User: The target is a phosphopantetheine-binding protein from Streptomyces: MNTEAPRSADEIRAAVAALISPEPEDIPDHANLVLLGLTSLDLMRLSGRWRRGGIPVKFESLVADPTIEGWVRHVAAVTADS

The starting binder is an antibody Fv: VH: QVQLQESGPGLVKPSETLSLTCTVSGFSINDDVWHWVRQAPGKGLEWLGVISDFGFTAYNTPFTSRLTISVDTSKNQFSLKLSSVTAADTAVYYCARDDERALDHWGQGTLVTVSS VL: EIVLTQSPDFQSVTPKEKVTITCRASQSVSKQLHWYQQKPDQSPKLLIKHASTLESGIPSRFSGSGSGTDFTLTINSLEAEDAATYYCQQSYTDQSTFGQGTKLEIK

Modelled complex:
């Protein structure tokens, strides 16, 4: 298990793949992750782990744009503010 | 280290409500996901339900009318209430922590007996 | 409901043998299948998560494989302390389920 919070598209993709089980390279950056099988509990799992890892993601933002590229932008935004 | 401890009455009368609390120590229950599982004597594991610290719940379908799982973040606890119990609800009850959909930490379990 | 069926229900085994336990799901659970060990009067302990990932602190004689509907837990050289009941669990949906269990005893 990787306890560090992810900062790159590839790290986010790996965390998602661990939950919904496609190979990481099979998750397009623009794909809706909920449609690929990510559940509401998974969003809570990821947000909790990443907050504990020092990236203060907002659950609402993860839900609002559930894509790899959207989450990369959110992580960058919350990291820049800190 | 994460530690979970179940507590509550060990004996409950039929038709009453079974009430248990899981106390989490060494870790905050905030930003995490928590489960209840039970095991009738001599039987296998039966998943009951899950809660996040935001209060999202999912329950095993046969229990949806009788089961309530709740969280109290100020006490670092989550709880289970099972109403209208019968002898079939006699079991060891476990609380557990979710990590990437698997249950990586379990309490020691507490036996609840439903008997007159 | 996703039903998990384990085989065998019970097996009497000799130390140092290779032991294989199977878990079959009634529909695909991808790799969201986990294995637990439970010794008498103890809580379950996570062994393998996501079909094949060994949990930290678990001996390397344990391994898991499979995807979709057919999964296997292997104990490559059984030790006496491995006498226990083993459960598979699917977490593919929020309606998680366990297999019925496989009990291993030492001859």
């Amino acid at each position: 298990m990787n306890t560090e919070a992810p900062r790159s598209a590839d790290e986010i993709r790996a965390a998602v793949a661990a939950l919904i089980s496609p190979e990481p390279e099979d998750i397009p950056d623009h794909a809706n992750l909920v449609l690929l099988g990510l559940t509401s509990l998974d969003l809570m799992r990821l947000s909790g782990r990443w907050r504990r890892g020092g990236i203060p993601v907002k659950f609402e933002s993860l839900v609002a744009d559930p894509t790899i590229e959207g989450w990369v932008r959110h992580v960058a935004a919350v990291t820049a503010d800190s | 280290q994460v530690q979970l401890q179940e507590s509550g009455p060990g004996l409950v009368k039929p038709s009453e409500t079974l009430s248990l609390t899981c106390t989490v120590s060494g870790f905050s229950i905030n930003d995490d996901v928590w489960h209840w599982v039970r095991q009738a004597p001599g039987k296998g594991l039966e998943w009951l339900g899950v809660i996040s610290d935001f209060g999202f719940t999912a329950y095993n379908t046969p229990f949806t009318s009788r089961l309530t799982i709740s969280v109290d973040t100020s006490k670092n606890q989550f709880s289970l209430k099972l109403s209208s119990v019968t002898a079939a609800d006699t079991a060891v009850y476990y609380c557990a922590r979710d990590d990437e959909r698997a249950l990586d930490h379990w309490g020691q379990g507490t036996l609840v007996t439903v008997s007159s | 409901e996703i039903v998990l069926t384990q085989s065998p229900d019970f097996q009497s085994v000799t130390p140092k043998e290779k032991v294989t336990i199977t878990c079959r799901a009634s529909q695909s659970v991808s790799k969201q299948l986990h294995w637990y060990q439970q010794k008498p009067d103890q809580s379950p302990k996570l062994l393998i998560k996501h079909a094949s990932t060994l949990e930290s602190g678990i001996p390397s004689r344990f391994s898991g494989s499979g995807s979709g509907t057919d999964f296997t837990l292997t104990i490559n050289s059984l030790e006496a302390e491995d006498a226990a009941t083993y459960y598979c669990q699917q977490s593919y949906t929020d309606q998680s389920t366990f297999g019925q269990g496989t009990k291993l005893e030492i001859k």

Where do they meet?

Reply: On a largely helical surface. The heavy chain faces target Arg45, Arg49, Arg51 and Arg52, acidic Asp42, and nonpolar Leu19, Leu41 and Met44. The light chain reaches target Ala18, Leu19 and Ser21. Numbering runs sequentially along each chain, without an antibody scheme. All structures and outcomes here are computed predictions, not measurements.

User: Any binding penalty from heavy Glu100Leu?

Reply: None; it brings a large predicted bonus and becomes the running best. Glutamate forms a salt bridge with target Arg49. Leucine gives that up but still rests against Arg49 and also reaches target Ala15 and Leu19. Covering this nonpolar patch probably outweighs losing both the bridge and a hydrogen bond from neighboring heavy Arg101.

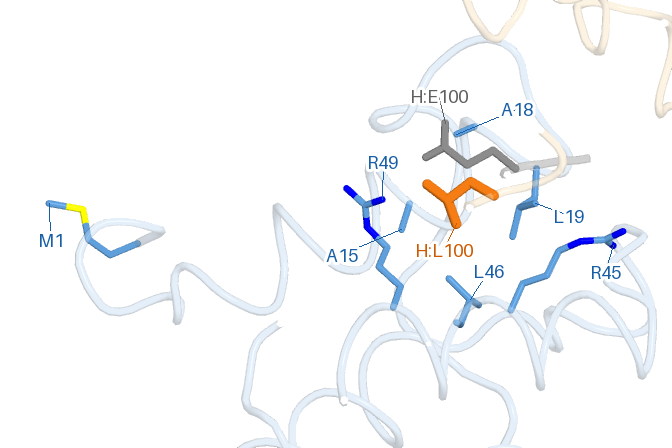
Heavy Glu100Leu, with the old side chain gray, the new one orange, and target residues including Ala15, Leu19 and Arg49 blue. In every panel, a dashed line is a polar contact in that particular model; some don't hold up in repeat predictions, and the text doesn't count them.

User: What would you expect heavy Asp99Glu to do to binding, if anything?

Reply: Probably weaken it, according to the prediction. Both acids pair with target Arg49 and Arg52, and the longer glutamate also presses against Arg49, so the contacts don't explain the loss.

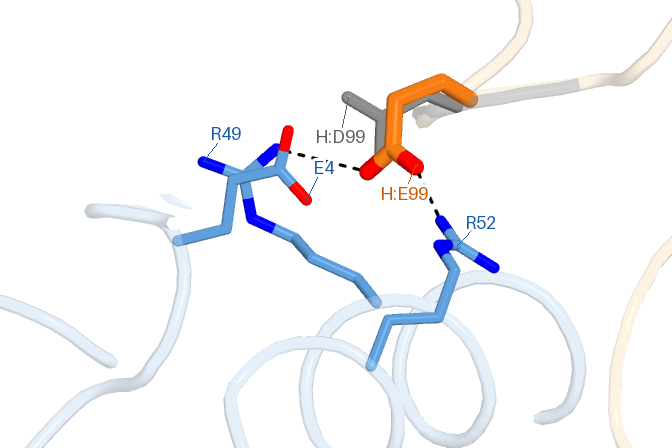
Heavy Asp99Glu with target Glu4, Arg49 and Arg52.

User: Would heavy Arg101Lys strengthen the binder's grip?

Reply: No, predicted binding stays roughly where it is. Lysine lies against target Leu19 and Arg45 as arginine does. It loses the salt bridge to target Asp42 but gains a hydrogen bond to the Leu19 backbone, which may compensate. Arginine stays.

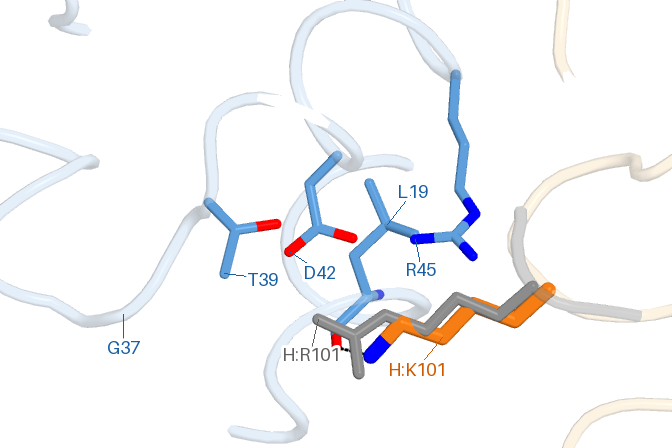
Heavy Arg101Lys with target Leu19, Asp42 and Arg45.

User: Would heavy Phe54Glu be a gain or a loss?

Reply: A predicted loss. The ring sits against target Met44 and Phe59, which glutamate only grazes, and heavy Asp99 loses its bridge to target Arg52. A charged group is probably a poor neighbor for this greasy patch.

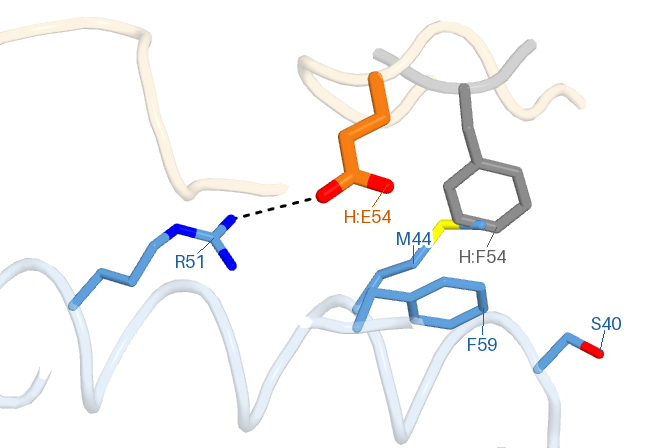
Heavy Phe54Glu with target Met44, Arg51 and Phe59.

User: True or false: with light Asp94Thr, the candidate binds less well than the running best.

Reply: False; it is predicted to bind better, and the change is carried forward. Aspartate only brushes target Leu41, and threonine makes no lasting contact. Removing a charge beside a nonpolar residue may help, though no new contact accounts for the gain.

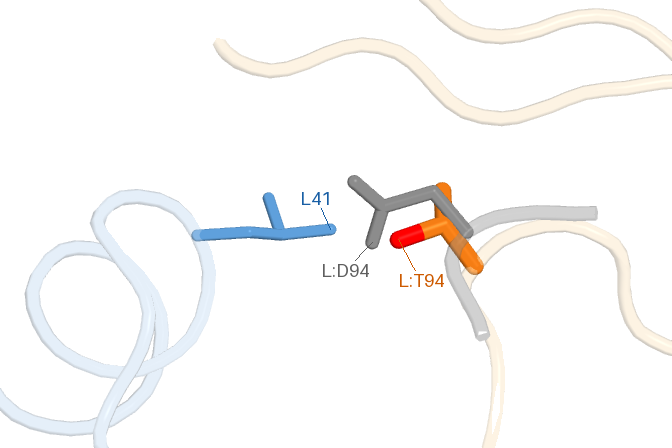
Light Asp94Thr with target Leu41.

User: Should I prioritize heavy Arg97His when choosing which binders to make?

Reply: No, deprioritize it; predicted binding falls. Arginine lies against target Arg52 despite their like charges, whereas histidine hardly reaches it. Heavy Phe56 also loses contact with target Met44. The longer side chain's packing seems to be worth more than any repulsion costs.

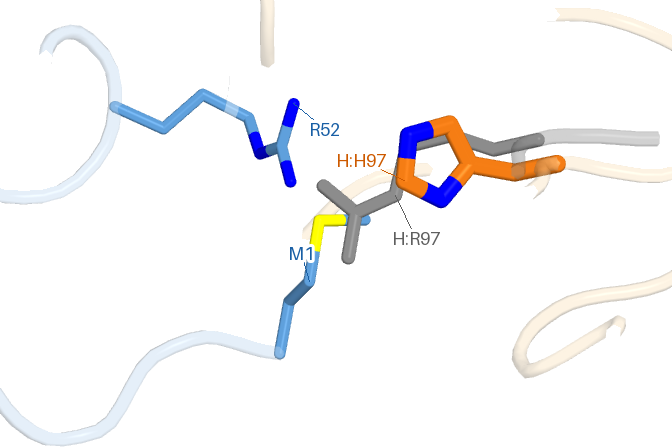
Heavy Arg97His with target Met1 and Arg52.

User: Does heavy Phe54Leu carry a binding penalty?

Reply: None is predicted, and no bonus either. Leucine meets target Met44 and Phe59 just as phenylalanine does, suggesting that an aromatic ring is unnecessary here. The running best keeps phenylalanine.

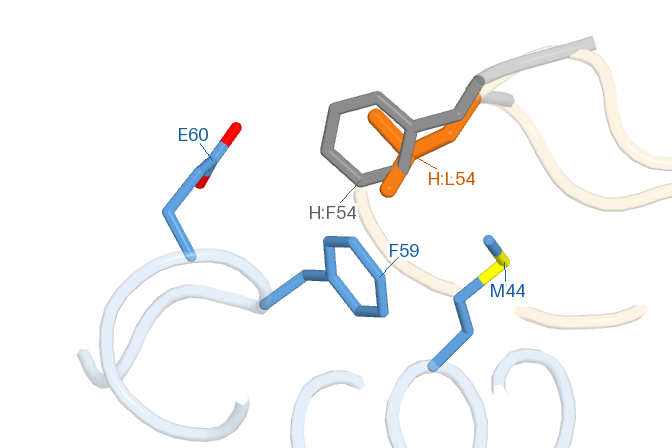
Heavy Phe54Leu with target Met44 and Phe59.

User: What effect do you expect from heavy Asp98Gln?

Reply: Much weaker predicted binding. Aspartate nestles against target Arg45 and forms a salt bridge with it. The glutamine candidate cannot be placed on the target reliably, so its contacts are unknown, but a neutral amide cannot supply that charge pairing, which is the likely problem.

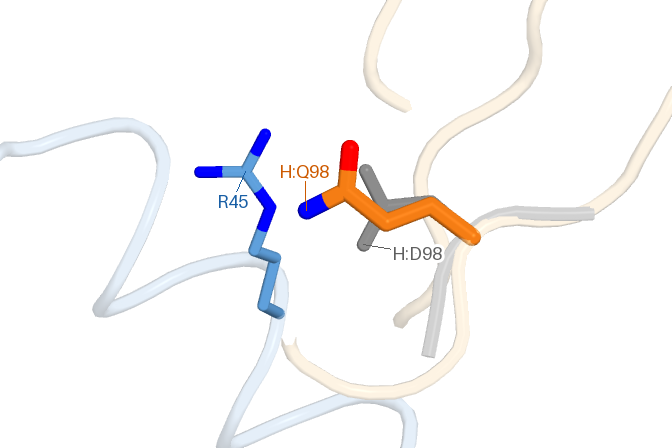
Heavy Asp98Gln with target Arg45, the variant laid onto the earlier design's pose.

User: Would heavy Arg101Asp tighten the grip on the target?

Reply: No, it greatly weakens the modelled grip. Contact with target Leu19 and Arg45 survives, but the bridge to target Asp42 disappears. Since lysine loses that bridge without a penalty, the likelier cause is placing a negative charge near Asp42.

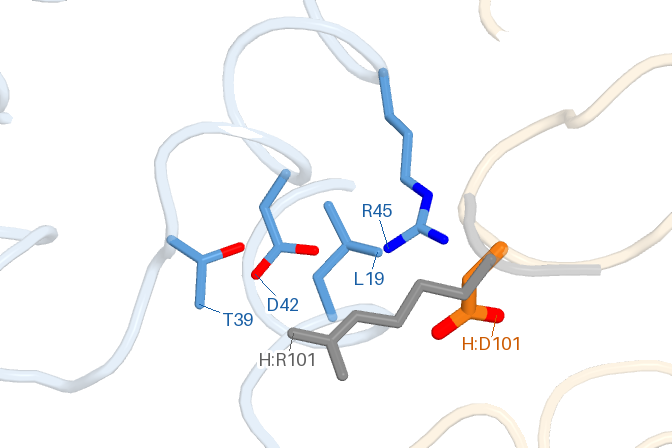
Heavy Arg101Asp with target Leu19, Asp42 and Arg45.

User: Is heavy Asp31Phe a gain or a loss for binding?

Reply: Neither one, as modelled, so aspartate stays. It has a salt bridge to target Arg51 and a backbone hydrogen bond to target Gly48. Phenylalanine loses both and leans on target Arg51 and Arg52. Among other shifts, heavy Asp53 picks up a bridge to Arg51, perhaps balancing the exchange.

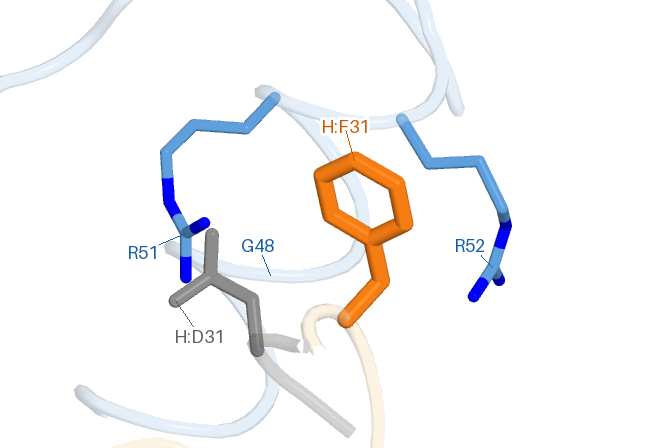
Heavy Asp31Phe with target Gly48, Arg51 and Arg52, the old binder laid onto the new pose.

User: True or false: light Gln32Asn leaves binding weaker than in the running best.

Reply: True, it is predicted to bind less well. Glutamine hydrogen-bonds to the backbone of target Ala18 and Leu19. Asparagine offers the same amide but only skims those residues, apparently because it is one carbon too short.

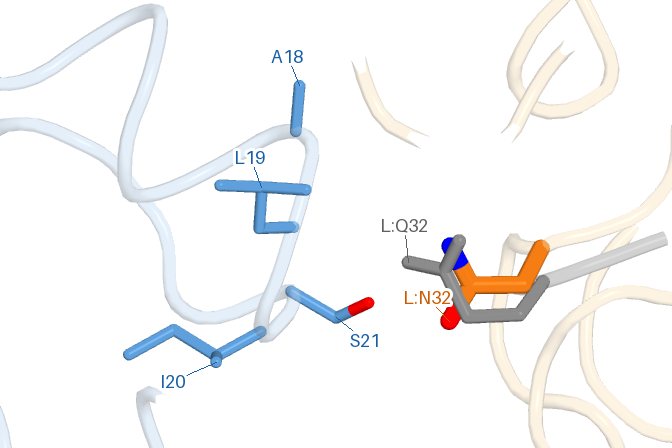
Light Gln32Asn with target Ala18, Leu19 and Ser21.

User: Does light Ser30Gly deserve priority?

Reply: Not particularly; predicted binding is about the same, and serine stays. Either residue makes only glancing contact with target Ser21 in this comparison, so the hydroxyl seems to contribute little.

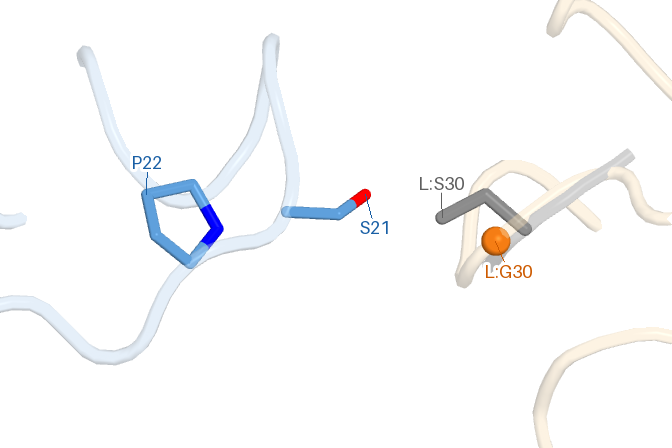
Light Ser30Gly with target Ser21 and Pro22.

User: Any penalty from light His50Tyr together with light Ser56Asp?

Reply: Yes, a predicted penalty. Histidine lightly touches target Ala18, while tyrosine has no stable contact. Light position 56 has none before or after. These contacts explain little, and neither change can be blamed alone.

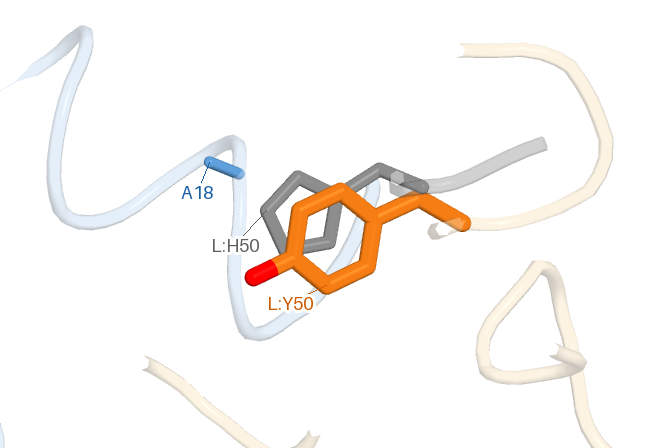
Light His50Tyr with target Ala18.

User: What, if anything, should heavy Asp31Glu do to binding strength?

Reply: Probably nothing, the prediction says, and it is not carried forward. Glutamate preserves the backbone hydrogen bond to target Gly48, along with the packing and salt bridge at target Arg51. Taken with the phenylalanine candidate, this suggests a tolerant position.

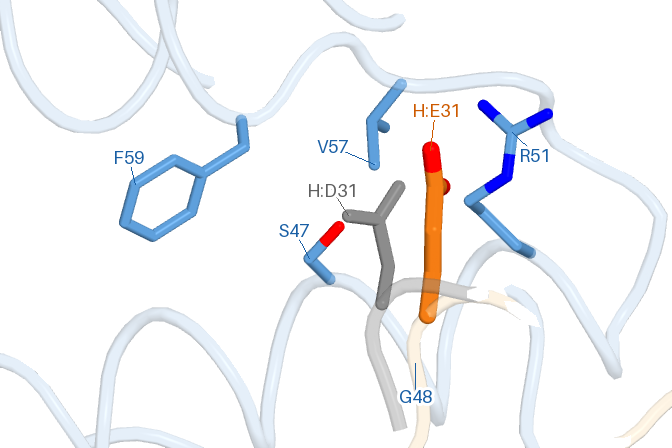
Heavy Asp31Glu with target Gly48 and Arg51.

User: Would heavy Ser52Ala plus heavy Asp53Met strengthen the grip?

Reply: Yes, the pair strengthens predicted binding and becomes the running best. Heavy Asp53 has no persistent contact, whereas methionine settles against target Met44 and Phe59, as heavy Val33 and Phe54 give up contact with Met44. Alanine, like serine, only grazes the target. Better nonpolar coverage is a plausible reason, but neither change is tested alone.

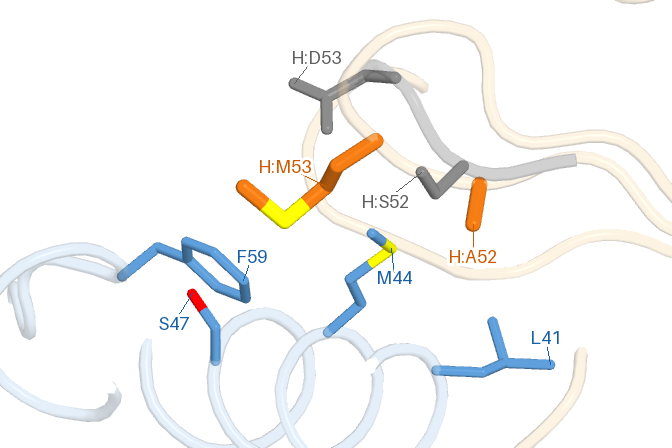
Heavy Ser52Ala and Asp53Met with target Leu41, Met44 and Phe59.

User: Would heavy Phe54Ala be a gain or a loss?

Reply: Neither, by prediction, so phenylalanine stays. The ring's contact with target Phe59 vanishes, while heavy Ala52 now rests on target Met44. With heavy Met53 also at that patch, the ring may be dispensable.

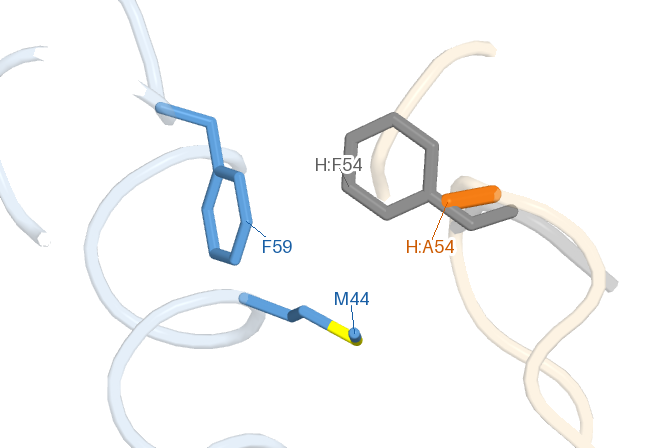
Heavy Phe54Ala with target Met44 and Phe59.

User: Which candidate is best overall?

Reply: The one combining heavy Ser52Ala, Asp53Met and Glu100Leu with light Asp94Thr. It is predicted to bind far better than the start, with a confidently modelled interface.

Its sequence is: VH: QVQLQESGPGLVKPSETLSLTCTVSGFSINDDVWHWVRQAPGKGLEWLGVIAMFGFTAYNTPFTSRLTISVDTSKNQFSLKLSSVTAADTAVYYCARDDLRALDHWGQGTLVTVSS VL: EIVLTQSPDFQSVTPKEKVTITCRASQSVSKQLHWYQQKPDQSPKLLIKHASTLESGIPSRFSGSGSGTDFTLTINSLEAEDAATYYCQQSYTTQSTFGQGTKLEIK

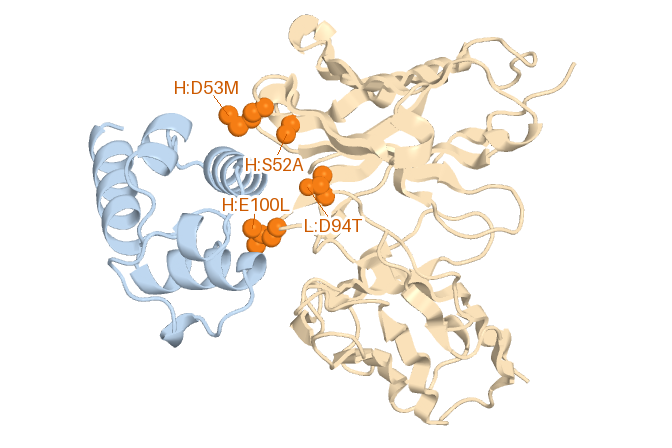
The whole final complex, target pale blue and binder pale orange, with side chains that differ from the start as orange spheres.

User: What does this target want from a binder?

Reply: The predictions favor a heavy-chain CDR3 loop that mixes charge with nonpolar contact: Asp98 for target Arg45, Asp99 for target Arg49 and Arg52, Arg97 alongside target Arg52, and Leu100 over target Leu19. Heavy position 101, near target Asp42, suits arginine or lysine.

They also favor heavy Ala52 and Met53 together by target Met44 and Phe59, light Gln32 reaching the target backbone, and threonine over aspartate at light 94. Heavy 31 and light 30 tolerate the changes tried, and heavy 54 accepts smaller nonpolar residues.

Above all, the predictions argue against glutamine at heavy 98 and aspartate at heavy 101. They also disfavor glutamate at heavy 54 or 99, histidine at heavy 97, asparagine at light 32, and light Tyr50 paired with Asp56. Even when the chemistry matches, a side chain one carbon longer or shorter can cost predicted binding.